# An antibody Fv against an HPr family phosphocarrier protein

The target is an HPr family phosphocarrier protein from Bacillus mesophilus.

Target sequence: MKSGRINAKDMVTIVQTANNFKSSIVLHVENKIVDVKSFLGLTVSLLSKSSPYKLEVHGDDEEVAKKEMKEAFKEYGIEVEV

Starting Fv, numbered sequentially along each chain: VH: QVQLVQSGAEVKKPGSSVKVSCKASGGTFRDNYVSWVRQAPGQGLEWMGWIVPTLNMPNYAQKFQGRVIITADESSNTAYMELNSLKSEDTAVYYCAKRNFGIYYDSDGNPEYEPPIWGQGTMVTVSS VL: DIVLTQTPLSLPVSLGDQASISCRSSQSLSKRYGNTKLHWYLQKPGQSPKLLIYKVSNRASGVPDRFSGSGSGTDFTLKISRVEAEDLGVYFCSQETILAEYTFGAGTKLELK

Backbone model:
Amino acid sequence: MKSGRINAKDMVTIVQTANNFKSSIVLHVENKIVDVKSFLGLTVSLLSKSSPYKLEVHGDDEEVAKKEMKEAFKEYGIEVEV
Amino acid sequence: QVQLVQSGAEVKKPGSSVKVSCKASGGTFRDNYVSWVRQAPGQGLEWMGWIVPTLNMPNYAQKFQGRVIITADESSNTAYMELNSLKSEDTAVYYCAKRNFGIYYDSDGNPEYEPPIWGQGTMVTVSS
Amino acid sequence: DIVLTQTPLSLPVSLGDQASISCRSSQSLSKRYGNTKLHWYLQKPGQSPKLLIYKVSNRASGVPDRFSGSGSGTDFTLKISRVEAEDLGVYFCSQETILAEYTFGAGTKLELK
Repeated sequence: MKSGRINAKDMVTIVQTANNFKSSIVLHVENKIVDVKSFLGLTVSLLSKSSPYKLEVHGDDEEVAKKEMKEAFKEYGIEVEV
Repeated sequence: QVQLVQSGAEVKKPGSSVKVSCKASGGTFRDNYVSWVRQAPGQGLEWMGWIVPTLNMPNYAQKFQGRVIITADESSNTAYMELNSLKSEDTAVYYCAKRNFGIYYDSDGNPEYEPPIWGQGTMVTVSS
Repeated sequence: DIVLTQTPLSLPVSLGDQASISCRSSQSLSKRYGNTKLHWYLQKPGQSPKLLIYKVSNRASGVPDRFSGSGSGTDFTLKISRVEAEDLGVYFCSQETILAEYTFGAGTKLELK
């Protein structure tokens, strides 16, 4: 499906959501680990690399962060494993 | 070990265009972005924009929007910056710089980013 | 748009002096739970800029511990505890937005008296 193609504004929204949490939030994709709080790393991961995407979250607020980040990605049609 | 090699100095007339190249040797632009920064003689640094070469996805500073075109050819590991409608104020050294957007964990478990790698600079002189 | 104001613009020193360079941002650079993306570069004559300090206080690889960075909000400082001849040049602060967009200060020239 191409109609829901994620764009730069959408990427900023995901990054901003990640920055609401104290926990570290990283995405594992292919052979790379990228900081979800970083626009460029996230953008390349989602536009040029293939699933699976694995989200790794560690910190005091990790349970809330996992839930909200999974929902934030899903809003743009992106499935992440937690 | 990765080096960025830029094209040679250019002298241009007002109203013309210039295209500066930036080639990676000893590595690739995969998982990298390339920024373009200029420096007028005796002046500070001015960011012009970046490109993500694997996506051919540029982003431009507002000041240069409409005058700058940043492109990349991933197959040749070369990025380009084209500046149109040149004015004497565009006289500057133009730098490319690249940075990896991935993280890695060092032997102590700390997250690290690679420092940026800069090209040698390209002098562009705009004069009548 | 964020403006970075460096002071002083010229800093004459003797070798062995302490040096202190200020960078003030027009807007707070504080982030809720992210690192402040305020960096320091040194440009020696005829060379490309070289990263010294990233994210306020972290020394880049190979940078001597006589360099230190500090600050928060709108006010940031680079200090050199004992200036050596290789430290002469122009120092720039920069800030990086969430989109990796950069703004630079005008620079501070560290030069011999």

All structures here are computed, and every effect on binding is a prediction rather than a measurement.

## Contacts with the target's strands and helices

The first design is heavy-chain I103→T + light-chain Y33→K + light-chain I98→T. I103 packs against target I33 and D35 and shares a backbone hydrogen bond with I33. Y33 lies against target N20, F21 and K22, and I98 against V15. The design ranks far lower than the start and has no reliable pose. Making three hydrophobic side chains polar may cost too much packing.

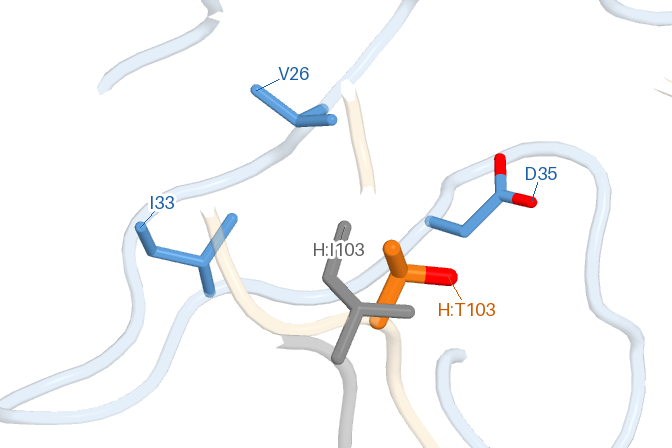
Heavy-chain I103→T near target V26, I33 and D35, with the old side chain gray, the new one orange and target residues blue. Dashes in these pictures mark polar contacts in a single prediction; only those that persist from model to model count as bonds in the text.

Heavy-chain L55→R + R99→K changes a leucine resting on target V44, L47 and S48 and an arginine with no stable target contact. Predicted binding is worse. R55 hydrogen-bonds to the V44 backbone, but the leucine's packing is gone, as are the heavy-chain D31 salt bridge to target K49 and the Y113 hydrogen bond to target D35. A charged group probably suits this largely nonpolar patch poorly.

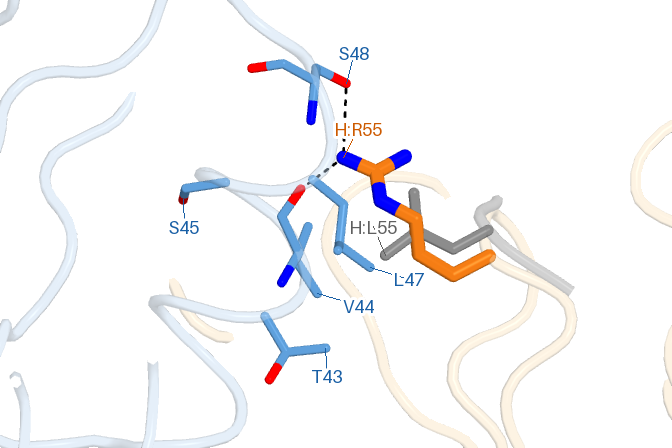
Heavy-chain L55→R beside target V44, L47 and S48.

In heavy-chain Y33→I + I103→F, the tyrosine being replaced packs on target L40 and the isoleucine on target I33 and D35. This design ranks lower, with no dependable pose. Losing the ring over L40 or crowding the strand at I33 could be responsible.

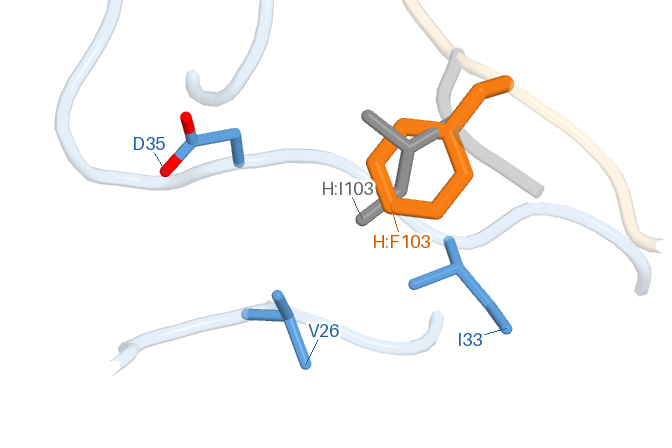
Heavy-chain I103→F near target V26, I33 and D35.

Heavy-chain M57→V + light-chain I98→V shortens a residue that grazes target T43 and one that packs on V15. The design is predicted to bind far worse, and its placement is uncertain. These modest contacts do not readily explain so large a drop.

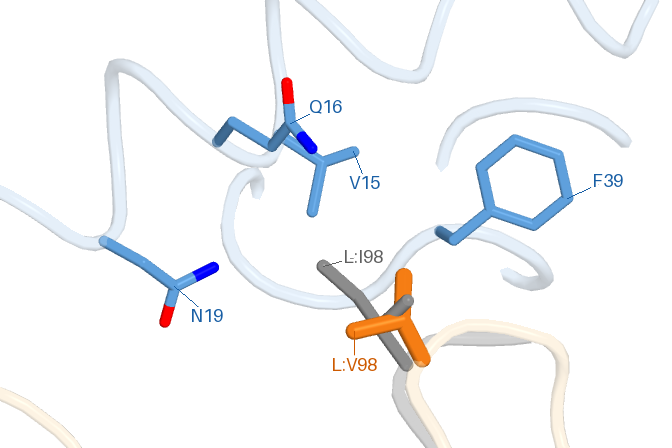
Light-chain I98→V near target V15, Q16, N19 and F39.

Heavy-chain Y33→L + V52→D alters two neighbors of target L40: Y33 packs on it, while V52 brushes both it and V44. The result ranks far lower and yields no trustworthy pose. A carboxylate beside these nonpolar residues is probably costly, though the lost ring may also matter.

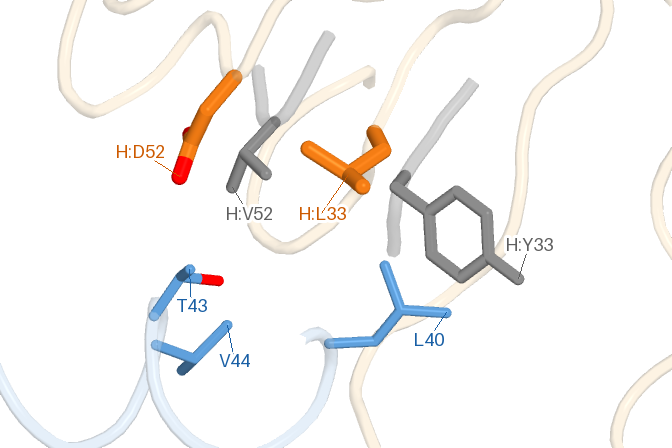
Heavy-chain Y33→L + V52→D near target L40, T43 and V44.

Next comes heavy-chain I103→T + light-chain K31→G + light-chain L99→V. I103 sits on target I33 and D35, K31 has no lasting target contact, and L99 packs on F39. Predicted binding is far worse, again without a reliable pose. Both designs containing T103 fare badly, which suggests a preference for a nonpolar side chain there, although neither isolates it.

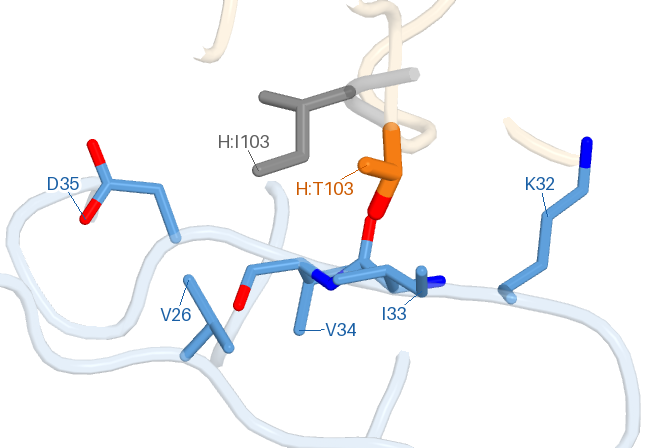
Heavy-chain I103→T, overlaid on the starting pose, near target K32, I33, V34 and D35.

## The heavy-chain loops along the target's strands

Heavy-chain D31→W + Y105→L replaces an aspartate that forms salt bridges with target K32 and K49 and a tyrosine that packs on I33. The design ranks higher and becomes the working design. W31 spreads over target V29, E30, K32 and V44, while L105 touches V26 as well as I33. Elsewhere, heavy-chain R30 gains a salt bridge to target E30, and G109 and P111 reach target S24. Broader nonpolar packing may explain the gain, but neither mutation is tested alone.

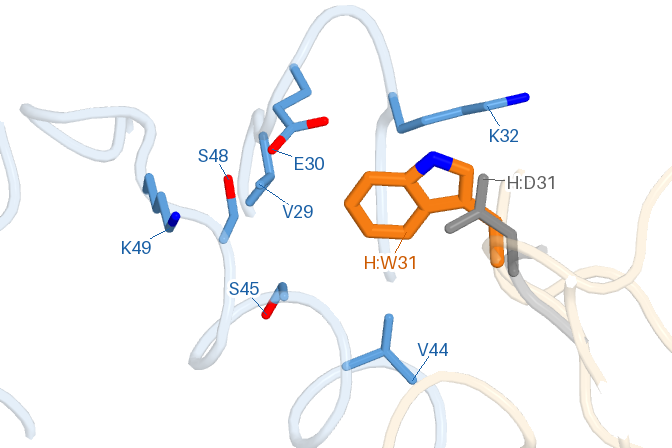
Heavy-chain D31→W near target V29, E30, K32, V44 and K49.

Heavy-chain G102→D + G109→T + Y113→K changes a glycine that skims target I33, another with a backbone hydrogen bond to S24, and a tyrosine that packs on and hydrogen-bonds to D35. It ranks far below the working design. The pose shifts, and D102 hydrogen-bonds to target S38, while T109 and K113 hold no steady contact. Heavy-chain I103 loses its grip on target I33 and V34, and the backbone bond passes to Y104, suggesting that the loop slips along the strand.

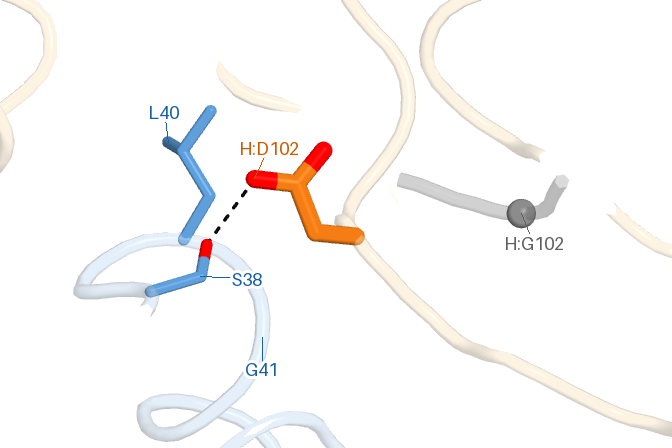
Heavy-chain G102→D near target S38, L40 and G41, with the earlier binder overlaid on the new pose.

The next design is heavy-chain F101→Y + heavy-chain G109→Y + light-chain L99→T. F101 covers target L40, G41 and V44, G109 bonds to S24, and L99 rests on F39. The ranking is about unchanged, and the working design stays. Y101 loses L40, Y109 keeps the backbone bond and adds packing on target H58, and T99 still touches F39. Gains and losses may cancel.

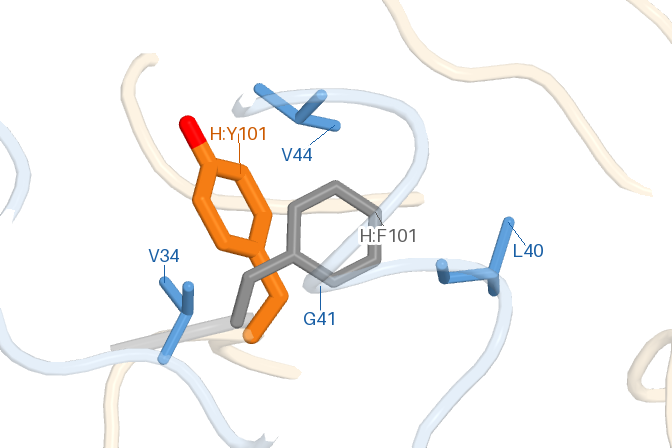
Heavy-chain F101→Y near target V34, L40, G41 and V44.

## Around target N20, L40 and D35

Light-chain R32→S + Y33→N + L99→V replaces a light touch on target N19 and N20, packing on N20 through K22, and packing on F39, respectively. This design is predicted to bind far worse and finds no convincing pose. All three side chains shrink, so lost packing is plausible, but the cause is unresolved.

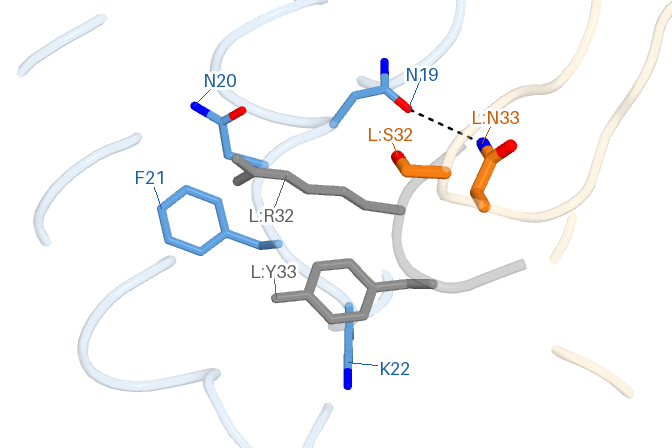
Light-chain Y33→N + R32→S beside target N19, N20, F21 and K22.

In heavy-chain Y33→M + W50→Y + V52→W, the original Y33 packs on target L40, W50 packs on F39 and L40, and V52 only grazes L40 and V44. The design ranks lower. M33 keeps L40 and W52 reaches target F39 and T43, but Y50 hardly meets F39 and heavy-chain L55 leaves V44. Bulk at 52 apparently does not make up for the lost packing.

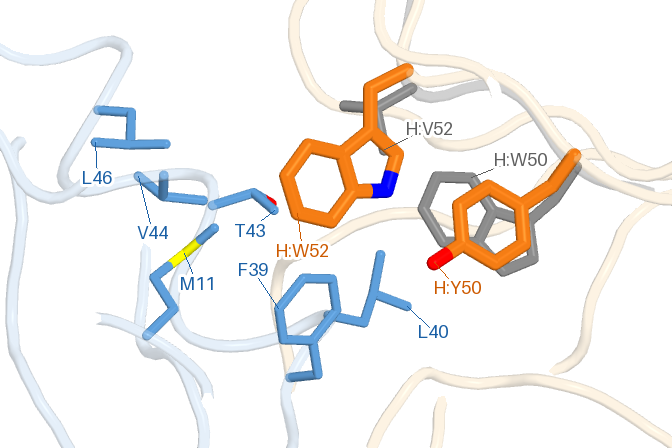
Heavy-chain V52→W + W50→Y near target F39, L40, T43 and V44.

Heavy-chain P111→A + Y113→R removes a proline lying on target S24 and the tyrosine bonded to D35. Predicted binding worsens. A111 only brushes S24 and V26, and R113 makes no stable contact. Like lysine earlier, arginine fails to engage D35 despite its opposite charge, so the tyrosine's shape and hydroxyl placement probably matter more.

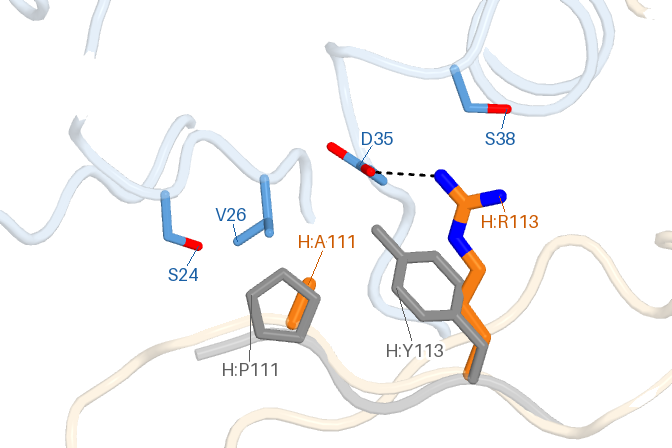
Heavy-chain P111→A + Y113→R near target S24, V26, D35 and S38.

## The target's K32 strand and the region from V15 to K22

Heavy-chain W31→D + heavy-chain I103→V + light-chain K31→G restores the starting aspartate in place of the tryptophan on target V29, E30, K32 and V44. It also trims the isoleucine on target I33 through D35 and removes a lysine with no steady contact. The design ranks higher, and all three mutations enter the working design. D31 regains both salt bridges, although heavy-chain R30 loses its own and P111 leaves target S24. V103 keeps the backbone bond and packs on I33 and V34, while G31 makes no steady contact. Valine resembles threonine in shape but is nonpolar, which may suit this strand. W31 is evidently dispensable in this combination.

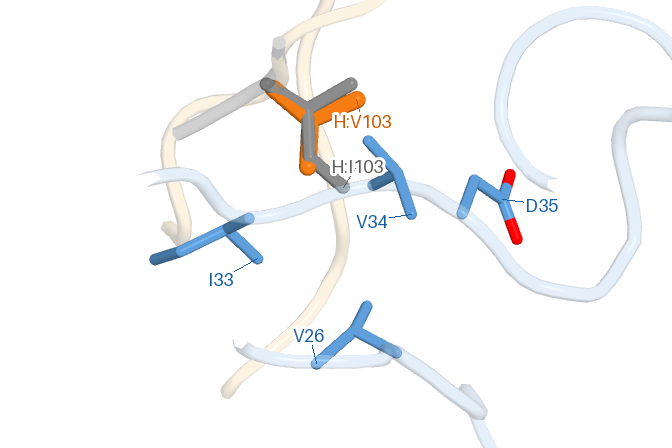
Heavy-chain I103→V near target V26, I33, V34 and D35.

Heavy-chain G102→L + light-chain R32→S + light-chain Y33→G follows. G102 skims target I33, R32 packs on and hydrogen-bonds to N20, and Y33 covers N20 through K22. Predicted to bind better, this becomes the working design. L102 packs on target K32, S32 keeps a hydrogen bond to N20, and G33 forms a backbone bond with N19. Light-chain N35 reaches target K37, and light-chain I98 gains a backbone bond to F39, while contacts with K49 and L47 and the G109 bond to S24 are lost. Glycine may let the light-chain loop approach more closely than tyrosine or asparagine allows, though its effect is not isolated.

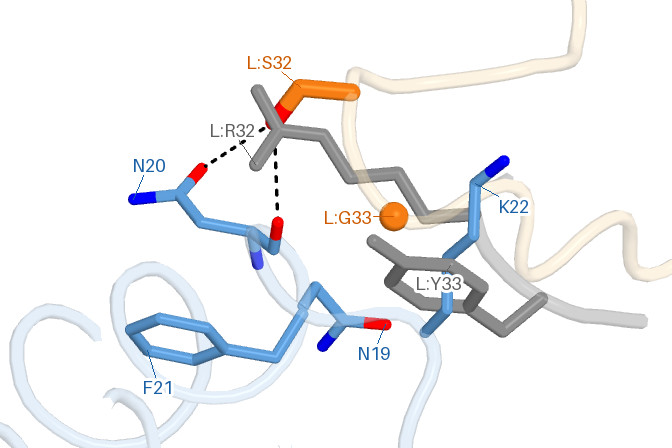
Light-chain Y33→G + R32→S near target N19 through K22, with the earlier binder overlaid on the new pose.

Heavy-chain V52→L + heavy-chain G109→T + light-chain I98→Y enlarges three residues. V52 grazes target L40 and V44, G109 grazes S24 and H58, and I98 packs on V15 while bonding to the F39 backbone. The design ranks far lower, with no reliable pose. Every design with a replacement at light-chain 98, smaller or larger, drops sharply, hinting at a close fit, though other mutations always accompany it.

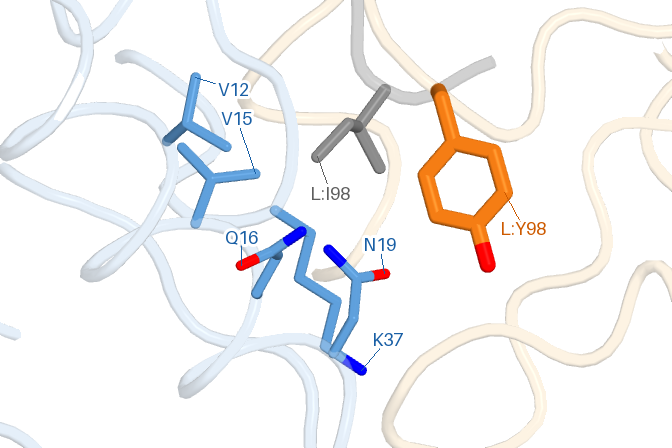
Light-chain I98→Y, overlaid on the working design's pose, near target V12, V15, Q16, N19 and K37.

## The interface as a whole

The best design carries heavy-chain G102→L + I103→V + Y105→L and light-chain K31→G + R32→S + Y33→G. It ranks far higher than the start and has a confidently modeled interface.

Its sequence: VH: QVQLVQSGAEVKKPGSSVKVSCKASGGTFRDNYVSWVRQAPGQGLEWMGWIVPTLNMPNYAQKFQGRVIITADESSNTAYMELNSLKSEDTAVYYCAKRNFLVYLDSDGNPEYEPPIWGQGTMVTVSS VL: DIVLTQTPLSLPVSLGDQASISCRSSQSLSGSGGNTKLHWYLQKPGQSPKLLIYKVSNRASGVPDRFSGSGSGTDFTLKISRVEAEDLGVYFCSQETILAEYTFGAGTKLELK

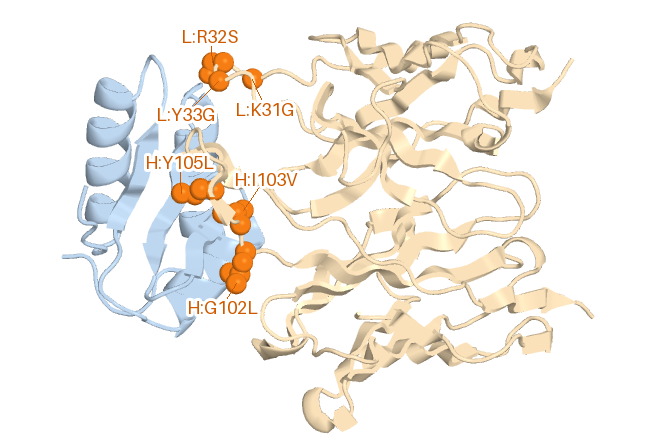
The final complex, with the target pale blue, the binder pale orange and side chains that differ from the start as orange spheres.

Along the target's strands, the predictions favor aliphatic residues at heavy-chain 102, 103 and 105, covering target K32, I33, V34 and V26, with a backbone bond from 103 to I33. Heavy-chain D31 pairs with K32, and Y113 hydrogen-bonds to D35. The target's F39 to V44 patch favors aromatic and nonpolar cover from heavy-chain Y33, W50, L55 and F101 and light-chain L99. Near target N19 and N20, small light-chain residues, S32 and G33, supply hydrogen bonds, and light-chain I98 packs on V15.

The predictions argue against charges at heavy-chain 52, 55, 102 and 113, threonine or phenylalanine at heavy-chain 103, and replacing heavy-chain Y33 or light-chain I98. Because every design combines mutations, these preferences remain inferences.